The target was the sulfur carrier subunit of molybdopterin synthase from a fungus of the family Lichtheimiaceae. Its sequence: MKVLYFAAVRDITQVESDDIQVSPNNSDPWTLTSLTDHLVSKYGEKLQKIIDHAMYAVNMEYVDKEDESKTQLSQNDEIAIIPPVSGG

The site comprised a strand surface bearing Met55, Ala80 and Ile82, bordered by loops carrying Phe6, Met60 and Tyr62 and by the C-terminal tail. An 81-residue minibinder met this surface with its first and third helices. The starting design: DEEKSSFLQQALYLYRILRRRLKKNPDDETREFYRRILSRMKDLIKEARDEEDLAELIGYFNRLAKELKKYEKKVKKERSQ

The two are predicted to dock like this:
């Protein structure tokens, strides 16, 4: 799956995007919560604070925060992390 | 080009998200409301000259997306009754 980074998220990742393999040997399916945990493990706790106030979009559709743990991800999905930018 | 490009890319991505929601709306009144907003967003993106303008637009677009989703949910509920 492809994960797109913008603004403050990109400042932490130092890349515009990542290609993350949804493992064929994976015993558990990936969700947006799993993706968040993976990214925080990779890039650090600073990213967690940004994602807490950001929104996910899956294939150009916003996902409500309450649905993130139920949103299963597929290898062909495009995920965007959309951080807040104004108002601080 | 890095930070300005990133803000511009985020603004255009948000514009595309709202455009997709327009296509999914069957209600003519709601579609016209979205069309007017999208036209305004396109103009504001075109008029933005610096990072501060783009950051303000992105904040406005995020808020608008949330409000439009809430409005759409309300319209669906009323139509179901």
């Amino acid at each position: 799956m492809k994960v797109l980074y913008f603004a403050a998220v990109r400042d932490i990742t130092q890349v515009e995007s990542d290609d993350i393999q949804v493992s064929p040997n994976n015993s558990d399916p990936w969700t947006l919560t799993s993706l968040t945990d993976h990214l925080v493990s990779k890039y650090g706790e600073k990213l967690q604070k940004i994602i807490d106030h950001a929104m996910y979009a899956v294939n150009m559709e916003y996902v409500d925060k309450e649905d993130e743990s139920k949103t299963q991800l597929s290898q062909n999905d495009e995920i965007a992390i959309i951080p807040p930018v104004s108002g601080g | 080009d890095e930070e300005k490009s990133s803000f511009l890319q985020q603004a255009l991505y948000l514009y595309r998200i709202l455009r997709r929601r327009l296509k999914k709306n069957p209600d003519d009144e709601t579609r016209e409301f979205y069309r007017r907003i999208l036209s305004r967003m396109k103009d504001l993106i075109k008029e933005a000259r610096d990072e501060e303008d783009l950051a303000e637009l992105i904040g406005y677009f995020n808020r608008l997306a949330k409000e439009l989703k809430k409005y759409e949910k309300k319209v669906k509920k009323e139509r179901s009754q």

All structures and outcomes described here were computed, and none was measured. Each mutant was made from the reference, the best design up to that point, and compared with it. Mutated positions always belong to the binder, and their contact partners to the target.

## Mutant 1: E3D, F7W, R16Y

In the starting design, Glu3 lay near the like-charged target Asp11, Phe7 rested on Ala7, and Arg16 on Met60. Together the mutations were predicted to be deleterious. The binder could not be placed reliably, so no single cause was identifiable.

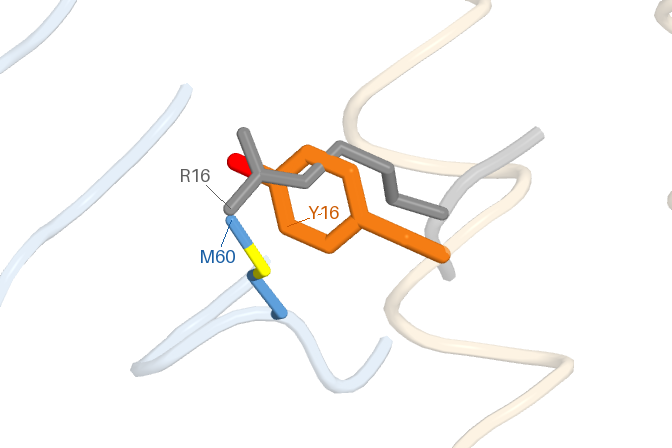
R16Y beside target Met60, overlaid on the reference pose, with the old side chain gray, the new one orange and target residues blue. In every panel, a dashed line is a polar contact in that particular model; some don't hold up in repeat predictions, and the text doesn't count them.

## Mutant 2: S6V, R16K, I17E

Ser6 hydrogen-bonded to the backbone of target Ala7 and touched Arg10, while Arg16 and Ile17 met Met60, and Ile17 also Tyr62. The modelled interaction weakened, and no dependable pose emerged. A charge among the nonpolar neighbours of position 17 may have contributed.

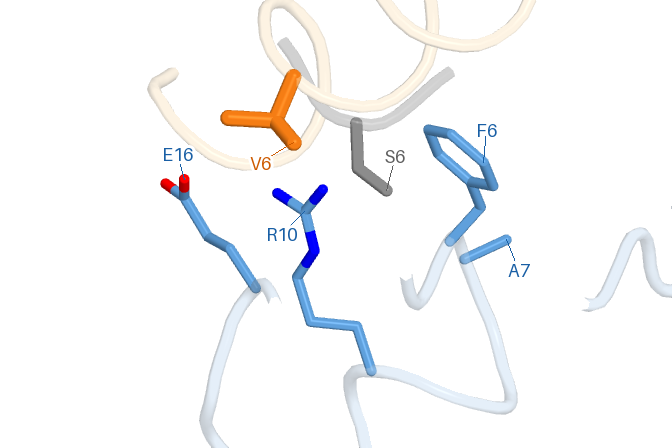
S6V overlaid on the reference pose, with target Phe6, Ala7, Arg10 and Glu16.

## Mutant 3: R16Q, K24P

Arg16 lay against target Met60, and Lys24 formed a salt bridge with Glu61. The pair was predicted to be neutral. Gln16 still reached Met60 while Pro24 had no stable partner, suggesting that the salt bridge was dispensable.

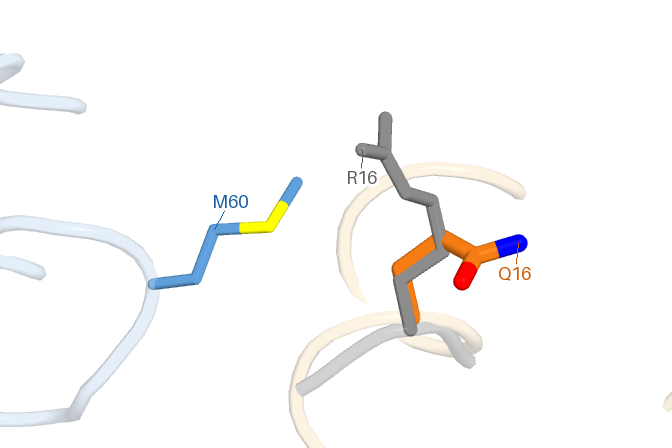
R16Q with target Met60.

## Mutant 4: Q10F, E56D, K69E

Gln10 sat among target Phe6, Ile82 and Pro83, hydrogen-bonding to the Pro83 backbone. Glu56 had no steady partner, and Lys69 paired with Asp64. The modelled interaction hardly changed. Phe10 kept the nonpolar contacts and added Ala7, perhaps offsetting the lost hydrogen bond and salt bridge.

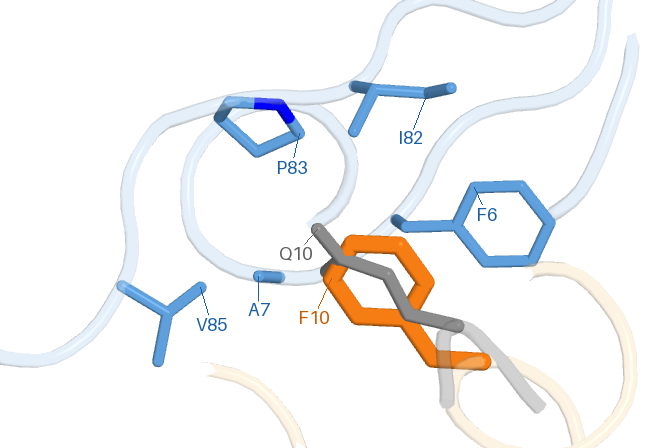
Q10F with target Phe6, Ala7, Ile82 and Pro83.

## Mutant 5: S6D, Q9G, G59T

Ser6 contacted target Ala7 and Arg10, Gln9 touched Phe6 and hydrogen-bonded to Arg10, and Gly59 grazed Val85. This combination was predicted to destabilize the complex, and the binder's position became uncertain. Glycine may have been costly, since it removes a side chain and favors helices poorly.

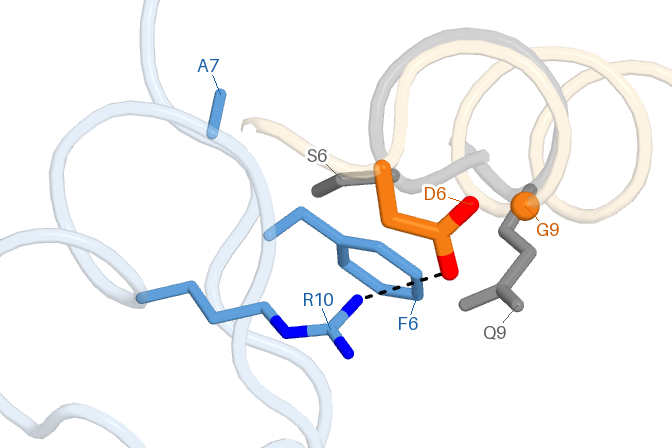
S6D and Q9G with target Phe6, Ala7 and Arg10.

## Mutant 6: E3P

Glu3 placed a negative charge near target Asp11. Its replacement had no appreciable predicted effect. Pro3 made no lasting contact, so any repulsion it relieved was probably minor.

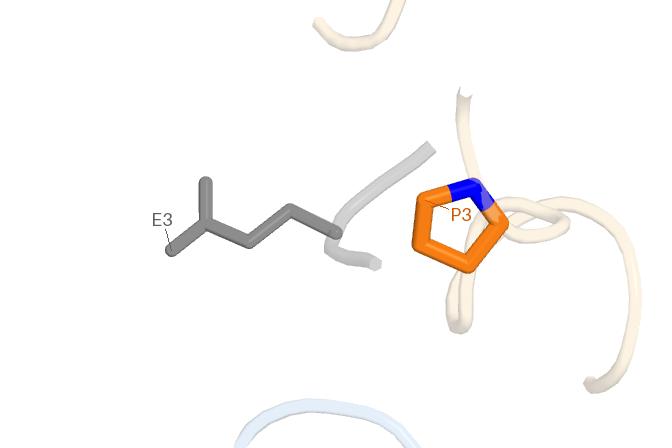
E3P, with the old binder overlaid on the new pose and no target residue near enough to draw.

## Mutant 7: S6Y, Y13H, R20H

Ser6 lay by target Ala7 and Arg10, Tyr13 covered Phe6, Met60, Ala80 and Ile82, and Arg20 leaned on Met60. The predicted effect was deleterious. With no trustworthy pose, the contacts offered no explanation.

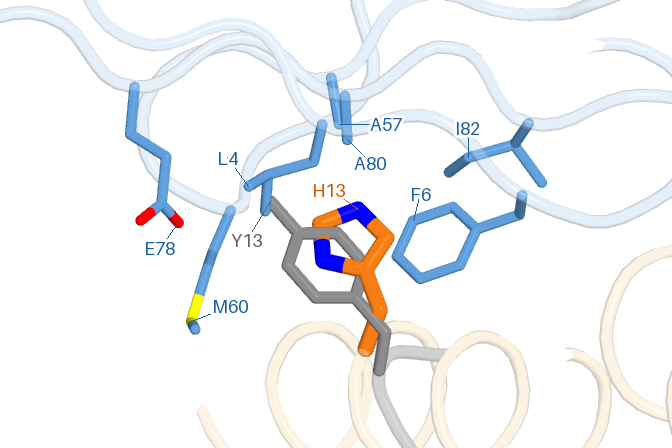
Y13H overlaid on the reference pose, with target Phe6, Met60, Ala80 and Ile82.

## Mutant 8: Q10L, A65F

Gln10 contacted target Phe6, Ile82 and Pro83, and Ala65 touched Tyr62. The modelled interaction became stronger, and this mutant became the reference. Leu10 kept the same neighbours without the backbone hydrogen bond, and Phe65 lay against Tyr62. Greater burial of nonpolar surface was a plausible reason, though neither mutation was tested alone.

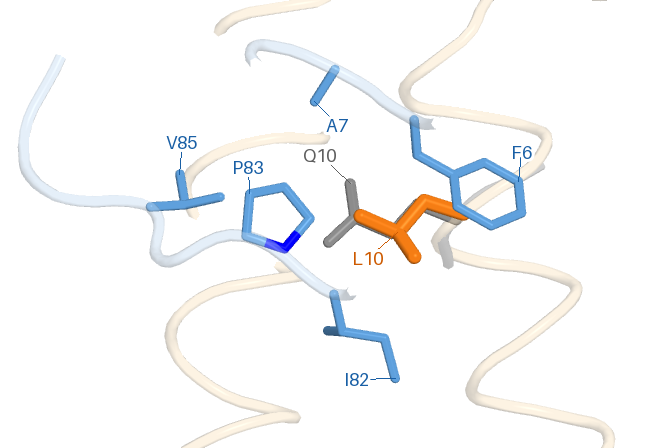
Q10L with target Phe6, Ile82 and Pro83.

## Mutant 9: S6D

Ser6 still hydrogen-bonded to the target Ala7 backbone and touched Arg10. Aspartate was predicted to be neutral. It formed a salt bridge with Arg10 but lost the hydrogen bond and approached Asp11, effects that may have cancelled. S6D alone was therefore unlikely to explain mutant 5.

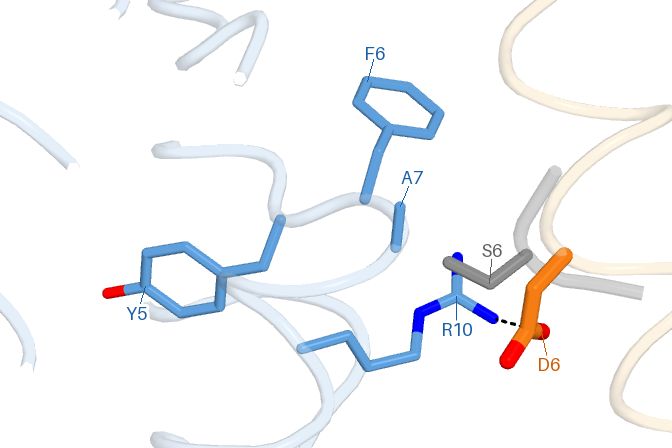
S6D with target Ala7 and Arg10.

## Mutant 10: K4F, L10P, E52R

Lys4 brushed target Arg10, Leu10 nestled among Phe6, Ile82 and Pro83, and Glu52 had no regular partner. These mutations were predicted to destabilize the complex, leaving no well-defined binding mode. Proline, which lacks a backbone amide hydrogen, probably disturbed the first helix where it met the target.

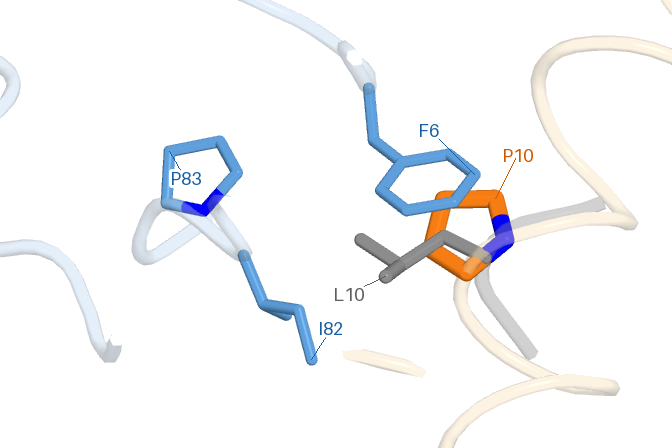
L10P with target Phe6, Ile82 and Pro83.

## Mutant 11: Q9R, I17V

Gln9 contacted target Phe6 and Arg10, and Ile17 met Met60 and Tyr62. The modelled interaction stayed about as strong. Val17 retained both neighbours, so a smaller aliphatic side chain apparently sufficed. Arg9 gained a salt bridge with Glu16 and hydrogen bonds to the target backbone, without net predicted benefit.

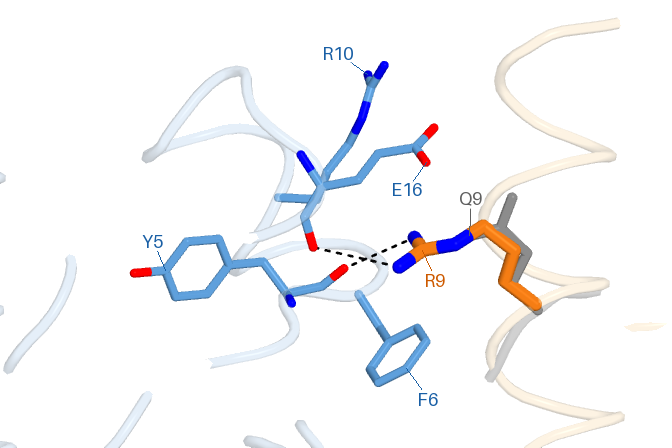
Q9R with target Tyr5, Phe6, Arg10 and Glu16.

## Mutant 12: S6D, I58K, K69P

Ser6 lay by target Ala7 and Arg10, Ile58 touched Val85, and Lys69 paired with Asp64. The set was predicted to stabilize the complex and was carried forward. The pose shifted, with Asp6 bridging to Arg10, Lys58 reaching Val85 and Gly87, and Pro69 resting on Met55. Binder Phe7 and Phe61 now met target Val85, binder Tyr13 hydrogen-bonded to Glu78, and binder Phe65 left Tyr62. Since S6D alone had been neutral, the gain probably required one or both third-helix mutations.

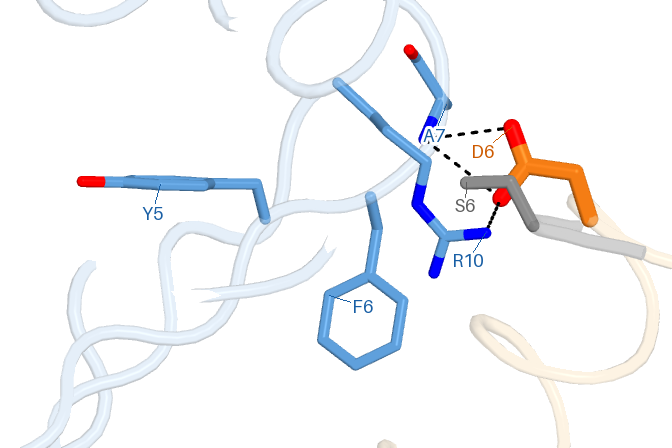
S6D with target Phe6, Ala7 and Arg10.

## Mutant 13: F7W, L10I, G59W

Phe7 rested on target Val85, Leu10 on Phe6, Ile82 and Pro83, and Gly59 grazed Gly88. The modelled interaction became much weaker. Trp7 kept Val85 and Trp59 found no steady partner, while Ile10 retained only Phe6. Isoleucine, which branches close to the backbone, may have fitted this hollow poorly.

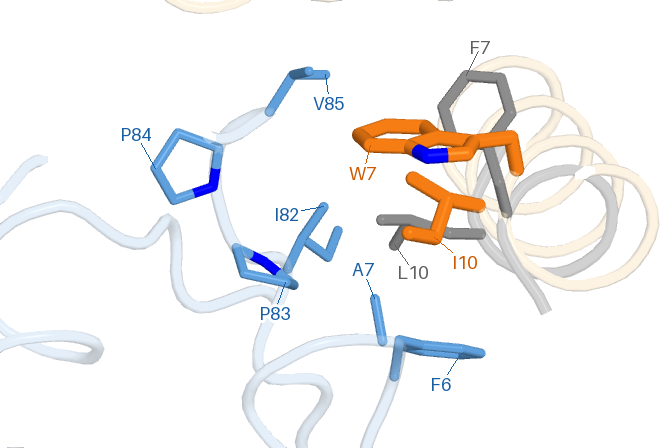
L10I and F7W with target Phe6, Ile82, Pro83 and Val85.

## Mutant 14: L68F

Leu68 made only marginal contact with target Tyr62. Phenylalanine was predicted to be beneficial and entered the reference. Its ring lay against Tyr62, as did binder Leu18, while binder Leu14 reached Met55 and binder Arg20 hydrogen-bonded to the Met60 backbone. The larger side chain seemed to tighten packing around the tyrosine.

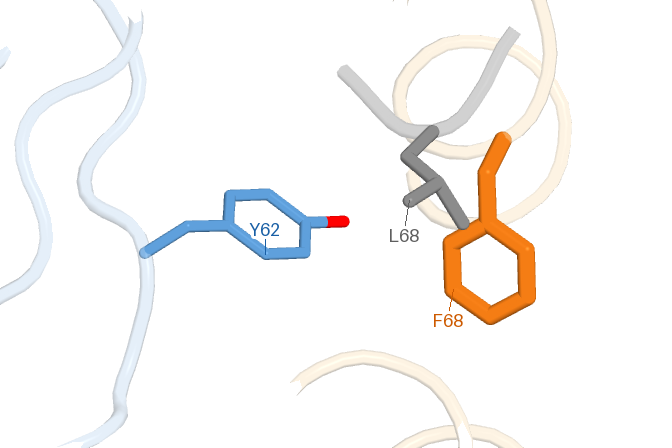
L68F with target Tyr62.

## Mutant 15: Y13V

Tyr13 spanned target Leu4, Phe6, Met60, Ala80 and Ile82 and hydrogen-bonded to Glu78. The mutation left the modelled interaction essentially unchanged. Val13 kept only Phe6 and Ile82, and the contacts did not explain why so large a loss was tolerated.

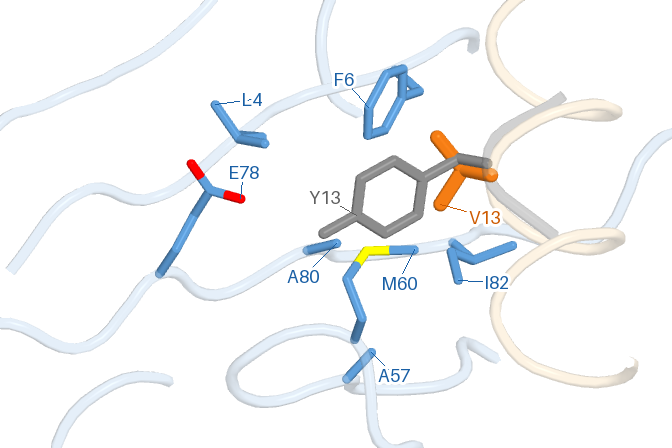
Y13V with target Leu4, Phe6, Met60, Glu78, Ala80 and Ile82.

## Mutant 16: K73E

Lys73 lay against target Asp64. Reversing its charge was predicted to be neutral. Glu73 had no persistent contact, suggesting that this peripheral position contributed little.

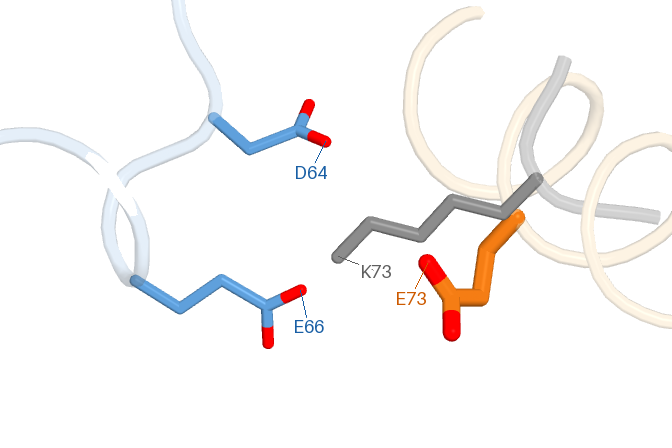
K73E with target Asp64 and Glu66.

## Mutant 17: G59T, E72Q, K76R

Gly59 and Lys76 had no stable partners, and Glu72 skimmed target Tyr62. Predicted stability remained about the same. Thr59 and Gln72 made no steady contact, whereas Arg76 formed salt bridges with Asp64, Glu66 and Asp67. Such exposed ion pairs compete with water, which may have limited their value.

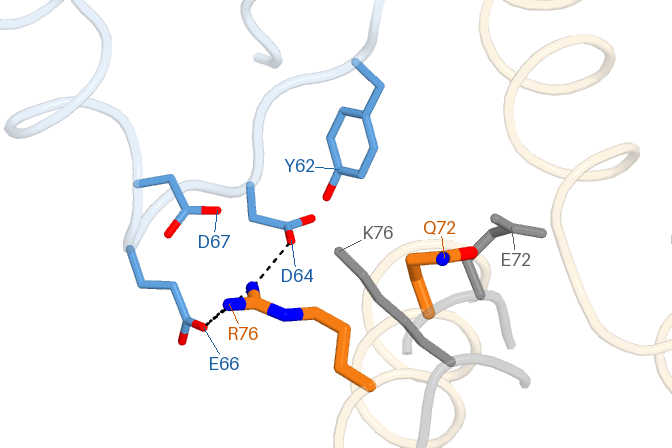
K76R and E72Q with target Tyr62, Asp64, Glu66 and Asp67.

## Mutant 18: F7Q, L10I, F65Y

Phe7 touched target Val85, Leu10 met Phe6, Ile82 and Pro83, and Phe65 sat among Ala54, Met55, Ile82, Pro83 and Pro84. The combination was predicted to be strongly deleterious. Gln7 kept Val85, but Ile10 lost Ile82. Tyr65 hydrogen-bonded to the His53 and Met55 backbones while losing Ile82 and Pro83. Poorer coverage of Ile82 was a plausible cause, and L10I, shared with mutant 13, was a suspect, though never isolated.

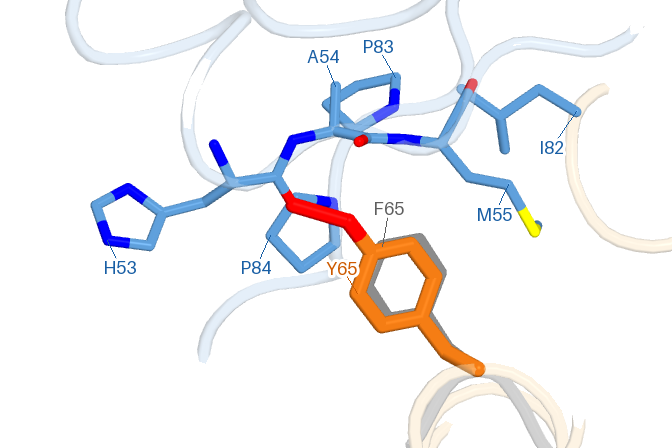
F65Y with target His53, Ala54, Met55, Ile82, Pro83 and Pro84.

## Mutant 19: I17V, F65H, K76R

Ile17 contacted target Met60 and Tyr62, Phe65 occupied the pocket between Met55 and Pro84, and Lys76 had no steady partner. The modelled interaction strengthened, and all three mutations were kept. His65 preserved the pocket contacts and hydrogen-bonded to the Ile82 backbone, Val17 added Ala57, and Arg76 paired with Asp64 and Asp67, although binder Phe68 lost Tyr62. I17V and K76R had appeared in neutral mutants, which pointed to histidine without proving its role.

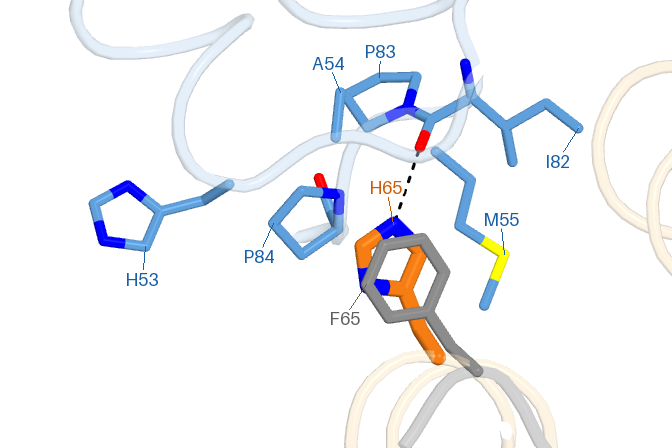
F65H with target Ala54, Met55, Ile82, Pro83 and Pro84.

## What the predictions favor

Mutant 19 was the best design overall, with a confidently modelled interface and a far stronger predicted interaction than the start. Its sequence: DEEKSDFLQLALYLYRVLRRRLKKNPDDETREFYRRILSRMKDLIKEARDEEDLAELKGYFNRLHKEFPKYEKKVRKERSQ

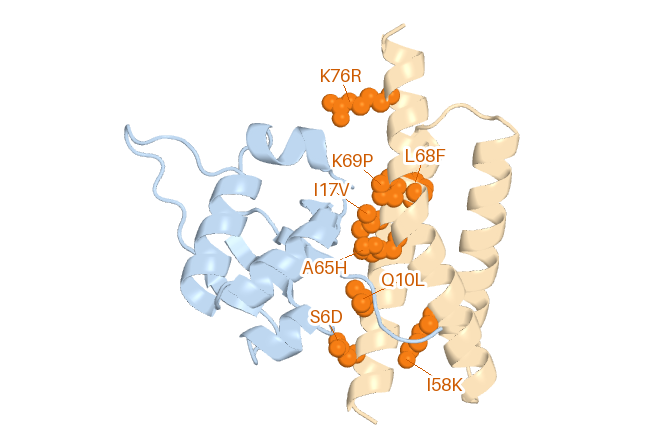
The final complex, with the target pale blue, the binder pale orange and side chains differing from the start as orange spheres.

The predictions favored nonpolar coverage of target Phe6, Met55, Met60, Ile82 and Pro83 by binder Leu10, Tyr13, Leu14 and Val17, although position 13 tolerated valine. On the third helix, they favored a ring at position 65, with histidine able to both fill the pocket and bond to the target backbone. Phenylalanine at 68 was the only predicted gain isolated by a single mutation. Lys58 and Pro69 accompanied the pose in which binder Phe7 and Phe61 held target Val85.

At the rim, binder Asp6 and Arg76 complemented target Arg10 and the acidic patch at Asp64, but new salt bridges alone brought little predicted benefit. The choices to avoid, each seen only in combination, were isoleucine or proline at binder position 10, glycine at 9, glutamate at 17 and tyrosine at 65.